Biochemist: The target is the magnesium transporter MgtE N-terminal domain-containing protein from Vibrio parahaemolyticus: MMIDSSQLQINRKVPHLLAEIIKAIESTEDLSFLKDYQEAQIANILESVNIAYRKRVIEAVPPEKYWTVLNLLRYDTAKHIHQSLNKELQHERLAYITDSELIIFADFLPTEFVDEYLIDQSEESVAHIQQALSYEITKWGDMPSRIF

The starting binder is a nanobody: QVQLVESGGGSVQAGGSLRLSCAASGNIKGIALYGWFRQAPGKEREGVAALLRVDGNTYYADSVKGRFTVSLDNAKNTVYLQMNSLKPEDTALYYCAALRLYRLLRGGGAEDFDYWGQGTQVTVSA

Predicted structure:
């Protein structure tokens, strides 16, 4: 056990964590030790590892840390990693999504999930989420050509 | 489940005005866009006007711009289409429709509207 009062020494430890992950994967060992690392450390690893290792790494990330880790990745990397999970694992992680993460990642969420999410929200939250998502869509979209 | 009920159709002489209403009920939290469409006999259905629910922004087909106005009464969840300076070529069955937010997120357009009213007839005589 190590107590580290400097909680943000993430980059200094990335080479060690990468070596541990590669060793564990090549030795067919589990990656449960990832639960002891900060989300930023895990995100740096996911950007650094061979694509073949990303699935093993992300599956070992605790579900409660999942969206925080994805939000630290490049968007295309986050999308590809999420889509690499089987549907059961995707569903489990959706239970931990926050309003802000839903807005960020809406493009690759399941078709009806956003509607179901809104049913359980307050009217104030619904208005905020809809405004944020509608603004992002209409800012780049040509609404007349889509409708007319 | 969302229900859309149109009213206000009828017959009018060219140059006249009509106001269509569309009452929305049910689980409307997921609706992002209301639209008005029309279909004349022997023609394809075409979009007429649309309104983004969250901020009230409106969009119009070129053929009706300046003559038609779409609006929303949030308190009544009722969408209106005010039609002025009507022409015989505006004769059609007019439909209210609603597009869910996730459809809009996926690039959805006219073909992806989830909910439709039964339509209300507008007839404009010369």

Where do they meet?

Structural biologist: Every structure and outcome here is a computational prediction, and none comes from an assay. Numbering runs sequentially along each chain, without an antibody scheme. The site is mostly helical. The binder's CDR1 loop lies by target Ile119, Val126 and Gln130, while CDR2 reaches from Gln130 to Phe148. CDR3 meets target Thr111, Asp115, Arg146 and a nonpolar surface including Leu133, Ile137 and Met143.

Biochemist: What does p.Arg53Asp/p.Leu104Tyr do, in CDR2 and CDR3?

Structural biologist: Predicted binding is reduced, so the starting sequence remains the working design. Binder Arg53 only grazes target Gln130, whereas binder Leu104 rests against target Ile137 and Met143 and hydrogen-bonds through its backbone to Arg146. The mutant cannot be placed reliably, and neither substitution can be blamed alone.

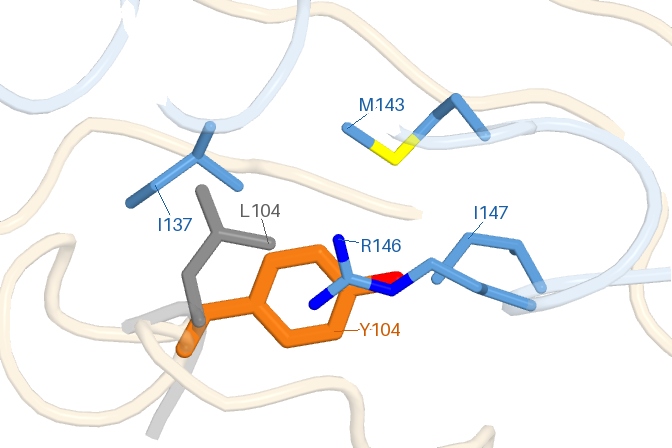
The p.Leu104Tyr substitution overlaid on the earlier pose, with the old side chain gray, the new one orange, and target Ile137, Met143, Arg146 and Ile147 blue. These views use one predicted model apiece and draw its polar contacts as dashes; the text follows the consensus of the predictions, so the two can differ.

Biochemist: And p.Tyr102His, in CDR3?

Structural biologist: Predicted binding is essentially unchanged, and tyrosine stays. It lies against target Thr111 and Glu112. Histidine touches target Pro110, Thr111 and Val114, and hydrogen-bonds to Thr111 and the backbones of Ala106 and Leu109. Those bonds may only repay the cost of shedding water.

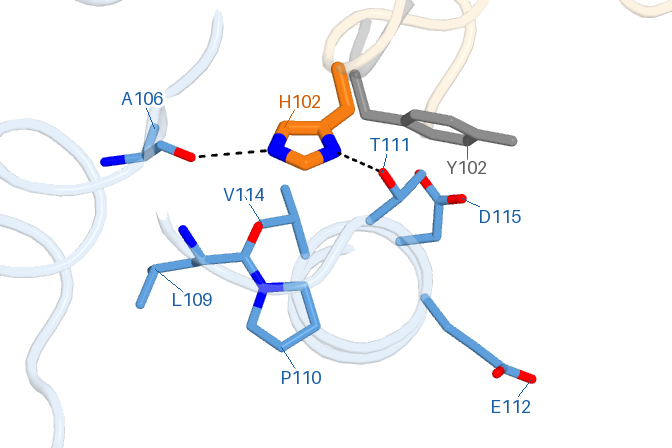
The p.Tyr102His substitution with target Ala106, Leu109, Thr111 and Val114.

Biochemist: What about p.Leu101Phe, next door?

Structural biologist: It scores level with the working design and is left behind. Both side chains contact target Gln130 and Leu133, so the ring finds no new partner. Binder Arg100 gains packing against target Asp115, while binder Ile31 loses its backbone hydrogen bond to target Gln130.

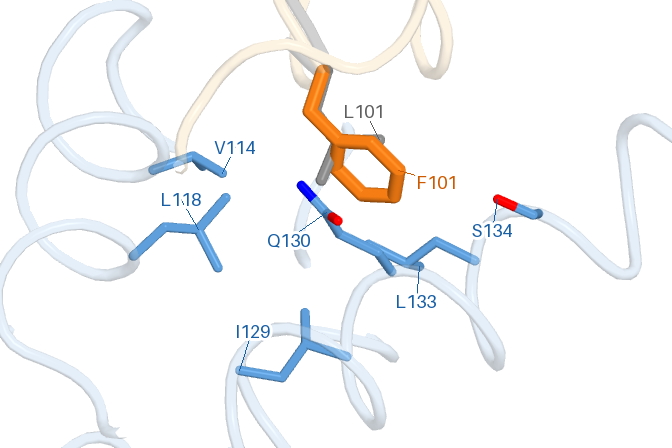
The p.Leu101Phe substitution with target Gln130 and Leu133.

Biochemist: How does p.Tyr102Gln fare?

Structural biologist: Predicted affinity rises, and this becomes the working design. Glutamine keeps target Thr111, trades Glu112 for Val114, and hydrogen-bonds to the backbones of Ala106 and Leu109. Binder Leu101, Leu105 and Arg106 gain contacts with target Ile137, Glu136 and Thr111, respectively. Histidine makes the same backbone bonds without benefit, so a side chain with no ring may simply fit better.

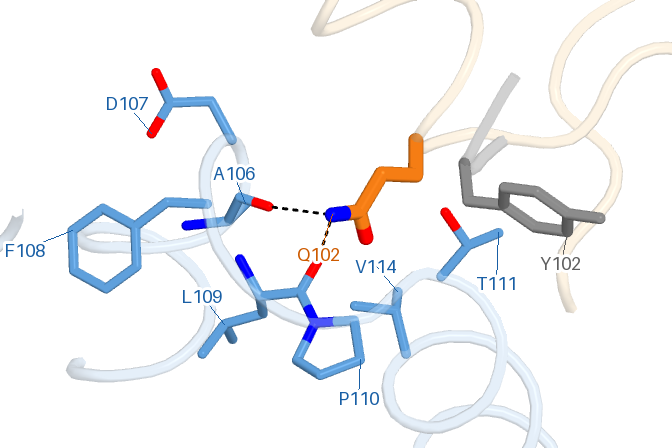
The p.Tyr102Gln substitution with target Ala106, Leu109, Thr111 and Val114.

Biochemist: And p.Tyr59Arg, in CDR2?

Structural biologist: It is predicted to diminish binding and is dropped. Tyrosine lies against target Met143, Pro144 and Phe148, a nonpolar patch that probably suits a ring better than a charge. The mutant's own contacts are uncertain.

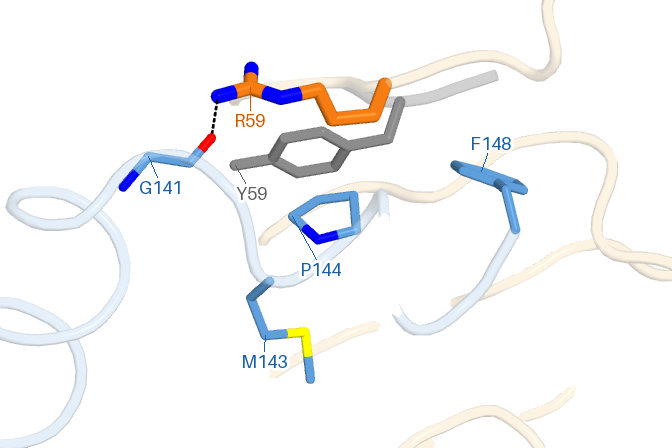
The p.Tyr59Arg substitution with target Met143, Pro144 and Phe148.

Biochemist: What happens with p.Leu101Ile/p.Gly108Ala, both in CDR3?

Structural biologist: Predicted affinity increases, and both are carried forward. Binder Ile101 keeps target Gln130 and Leu133 but loses Ile137, and binder Ala108 retains glycine's backbone bond to target Arg146. Binder Gln102 gains hydrogen bonds to target Thr111, while binder Leu105 loses target Leu133 and Glu136. Either substitution could stiffen the loop, but their effects cannot be separated.

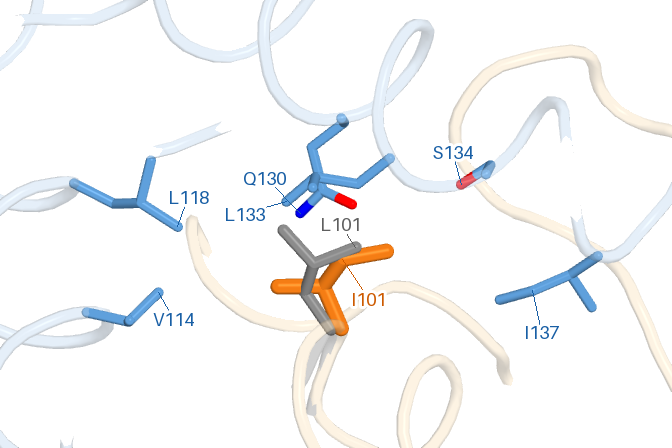
The p.Leu101Ile substitution with target Gln130, Leu133 and Ile137.

Biochemist: What about p.Val54Ala, in CDR2?

Structural biologist: It is predicted to boost binding and joins the working design. Alanine touches target Gln130 and Gln131 just as valine does, and binder Leu33 loses a contact with target Met143. The contacts don't explain the gain, though less nonpolar bulk may suit those polar neighbours.

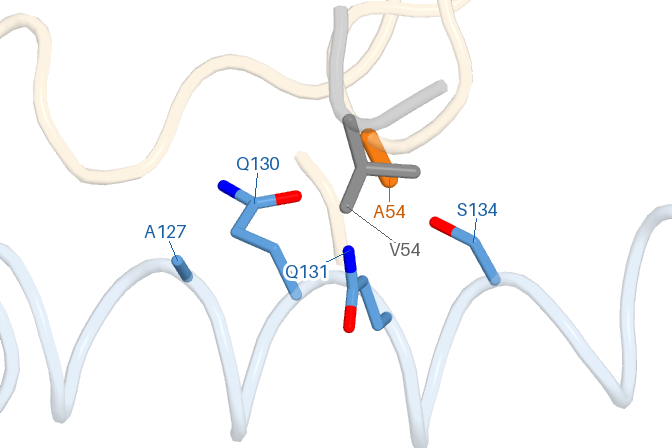
The p.Val54Ala substitution with target Gln130 and Gln131.

Biochemist: And p.Gly30Ala, in CDR1?

Structural biologist: Predicted affinity holds about steady, so glycine stays. It only brushes target Leu118 and Gln130. Alanine reaches target Asp115, but a methyl group probably gains little beside a carboxylate.

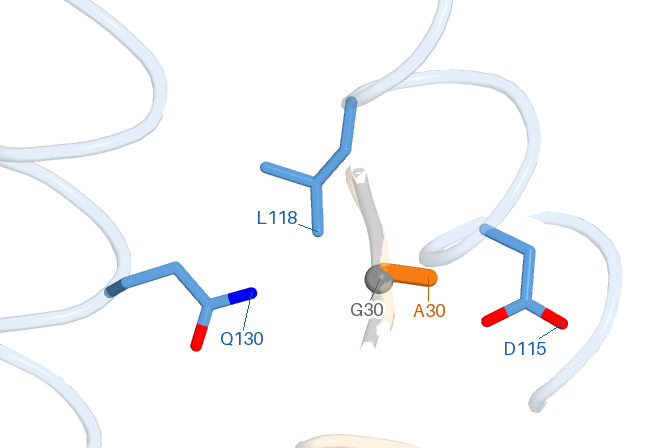
The p.Gly30Ala substitution with target Asp115, Leu118 and Gln130.

Biochemist: How does p.Leu104Tyr/p.Ala110Trp fare, in CDR3?

Structural biologist: Predicted affinity falls sharply, and neither is kept. Binder Leu104 and Ala110 both make backbone hydrogen bonds to target Arg146, with the leucine against target Ile137 and Met143 and the alanine against Ile147. No dependable pose emerges for the mutant. Large rings may crowd this close fit, though each one's share is unknown.

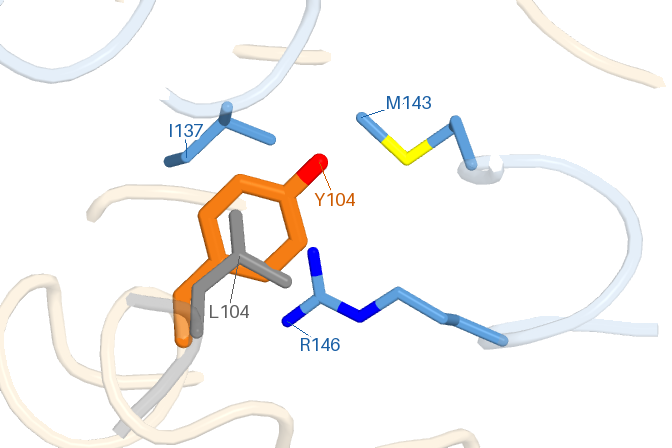
The p.Leu104Tyr substitution with target Ile137, Met143 and Arg146.

Biochemist: What does p.Gln102Ile do?

Structural biologist: Predicted binding is improved, and isoleucine is adopted. It gives up glutamine's hydrogen bonds to target Ala106, Leu109 and Thr111 and nestles among Ala106, Thr111 and Val114. Binder Arg106 gains a hydrogen bond to the backbone of target Ala106. Considering tyrosine and histidine too, I infer that compact aliphatic packing matters more here than hydrogen bonding.

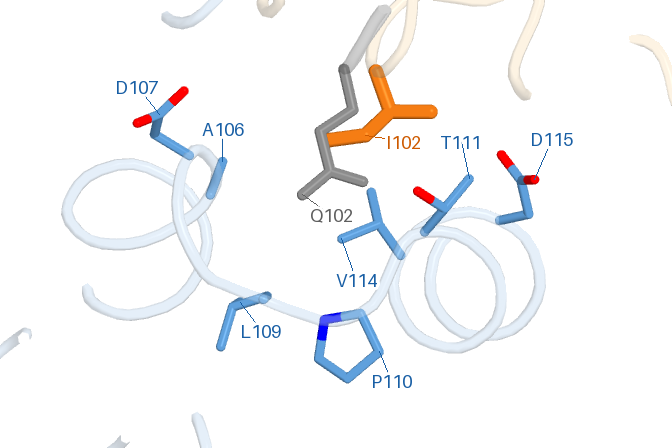
The p.Gln102Ile substitution with target Ala106, Thr111 and Val114.

Biochemist: And p.Leu104Val?

Structural biologist: This mutant scores far below the working design and is discarded. Leucine bridges target Ile137 and Met143, while its backbone bonds to Arg146. Valine is a carbon shorter and may not span that surface, but there is no trustworthy pose to check.

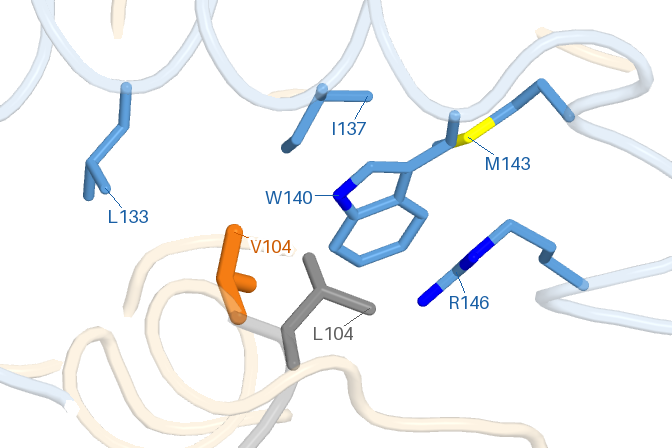
The p.Leu104Val substitution with target Ile137, Met143 and Arg146.

Biochemist: What about p.Ala32Gly, in CDR1?

Structural biologist: It scores above the working design and replaces it. Either residue merely skims target Gln130, but binder Ile101 now reaches target Ile137. Removing the methyl group may let the neighbouring loops settle.

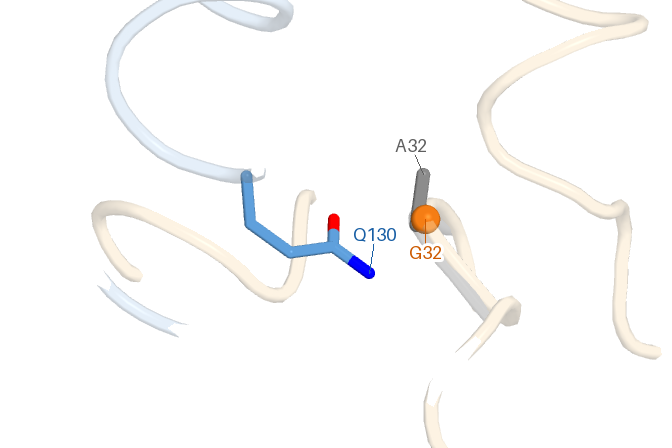
The p.Ala32Gly substitution with target Gln130.

Biochemist: And p.Gly107Asn, in CDR3?

Structural biologist: Predicted binding is about the same, so glycine remains. Both residues have only marginal contact with target Arg146, and the added amide appears to find no partner.

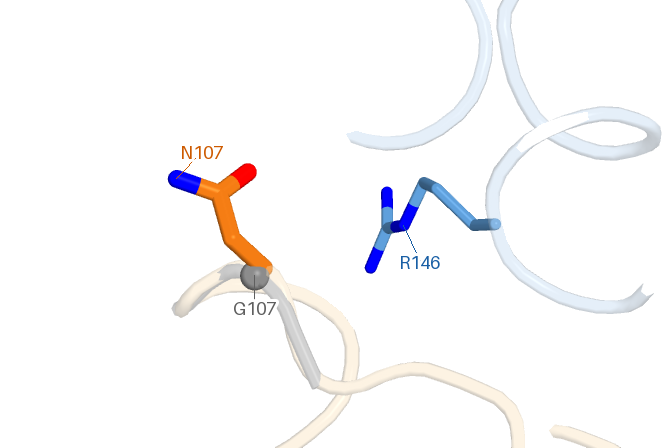
The p.Gly107Asn substitution with target Arg146.

Biochemist: What does p.Arg53Gly do?

Structural biologist: Predicted affinity hardly moves, and arginine is retained. It grazes target Val126 and Gln130, while glycine makes no lasting contact. That side chain seems to contribute little.

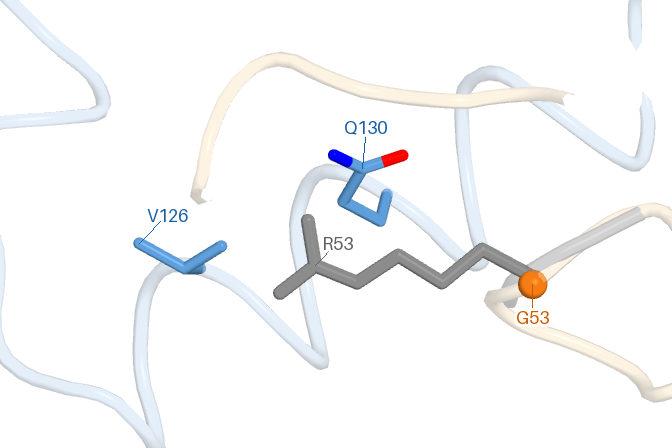
The p.Arg53Gly substitution with target Val126 and Gln130.

Biochemist: How about p.Leu104Ile?

Structural biologist: Predicted affinity decreases, so leucine stays. Isoleucine keeps target Ile137 and the backbone bond to Arg146 but loses Met143. Like valine, it branches next to the backbone, suggesting that leucine's shape matters as well as its hydrophobicity.

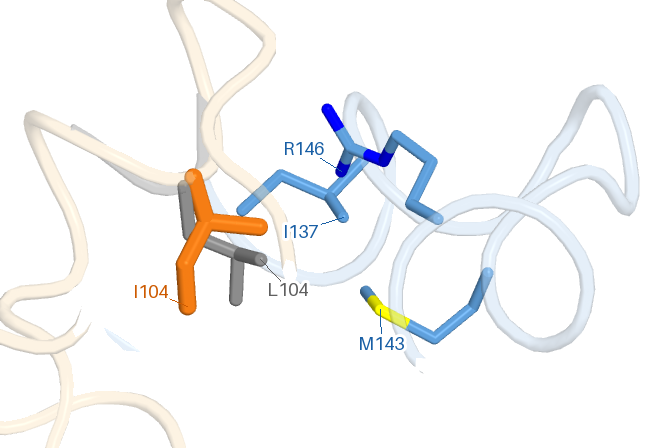
The p.Leu104Ile substitution with target Ile137, Met143 and Arg146.

Biochemist: And p.Ala54Ile?

Structural biologist: The mutant scores below the working design and is set aside. Alanine now contacts just target Gln130, and isoleucine adds Ala127 and Gln131. Since alanine also outdoes valine, branched bulk seems unwelcome here even when it touches more of the target.

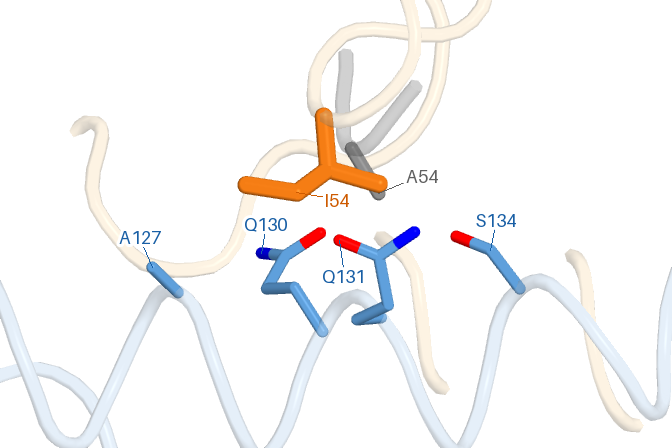
The p.Ala54Ile substitution with target Ala127, Gln130 and Gln131.

Biochemist: What happens with p.Ile101Arg?

Structural biologist: Predicted binding is greatly reduced, and isoleucine stays. It sits against target Gln130, Leu133 and Ile137, whereas the mutant's placement is unresolved. Leucine and phenylalanine are also accommodated, so burying a charge is the likely problem.

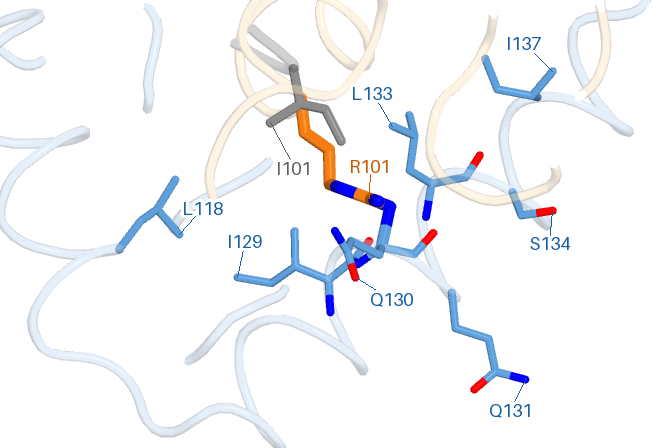
The p.Ile101Arg substitution with target Gln130, Leu133 and Ile137.

Biochemist: And p.Ile31Pro, in CDR1?

Structural biologist: Predicted affinity falls steeply, and proline is rejected. Binder Ile31 hydrogen-bonds through its backbone to target Gln130. Proline lacks an amide hydrogen and restricts the backbone, so it may break that bond or distort the loop, though no reliable pose shows which.

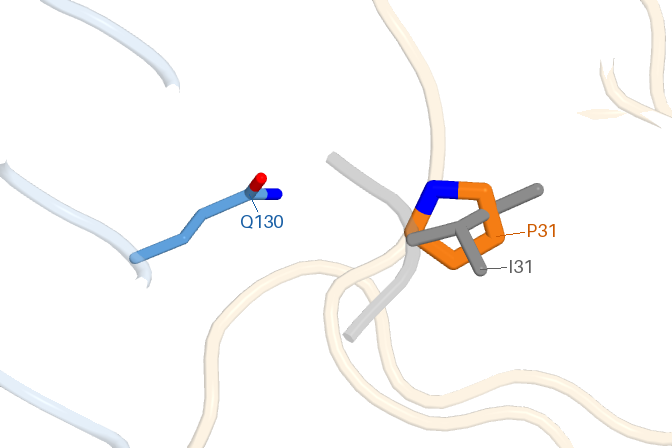
The p.Ile31Pro substitution with target Gln130.

Biochemist: Which design is best overall?

Structural biologist: The one carrying p.Ala32Gly/p.Val54Ala/p.Leu101Ile/p.Tyr102Ile/p.Gly108Ala. Its predicted binding is much improved over the start, and its interface is modelled with confidence.

Its sequence is: QVQLVESGGGSVQAGGSLRLSCAASGNIKGIGLYGWFRQAPGKEREGVAALLRADGNTYYADSVKGRFTVSLDNAKNTVYLQMNSLKPEDTALYYCAALRIIRLLRGAGAEDFDYWGQGTQVTVSA

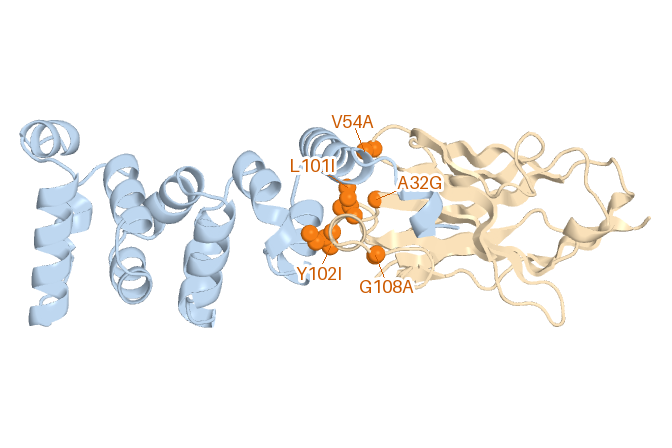
The whole final complex, with the target pale blue, the binder pale orange, and side chains that differ from the start as orange spheres.

Biochemist: So what does this target want from a binder?

Structural biologist: The predictions favor well-fitted nonpolar side chains in CDR3: Ile101 against target Leu133 and Ile137, Ile102 among target Ala106, Thr111 and Val114, and Leu104 across target Ile137 and Met143. They also favor binder Tyr59 on the patch around target Phe148, and small residues at binder positions 32 and 54. Binder Ala108 is never assessed apart from Ile101.

In the model, binder Lys29 and Ile31 make backbone bonds to target Gln130, and binder Ala108 and Ala110 do so to target Arg146. Binder Arg100 forms a salt bridge with target Asp115, and binder Arg106 bonds to the target backbone around Leu109, though neither arginine is varied.

On the binder, the predictions argue against arginine at 59 or 101, proline at 31, branched bulk at 54, valine or isoleucine at 104, and large rings at 104 and 110 together. Throughout, they appear to favor fit over added contacts.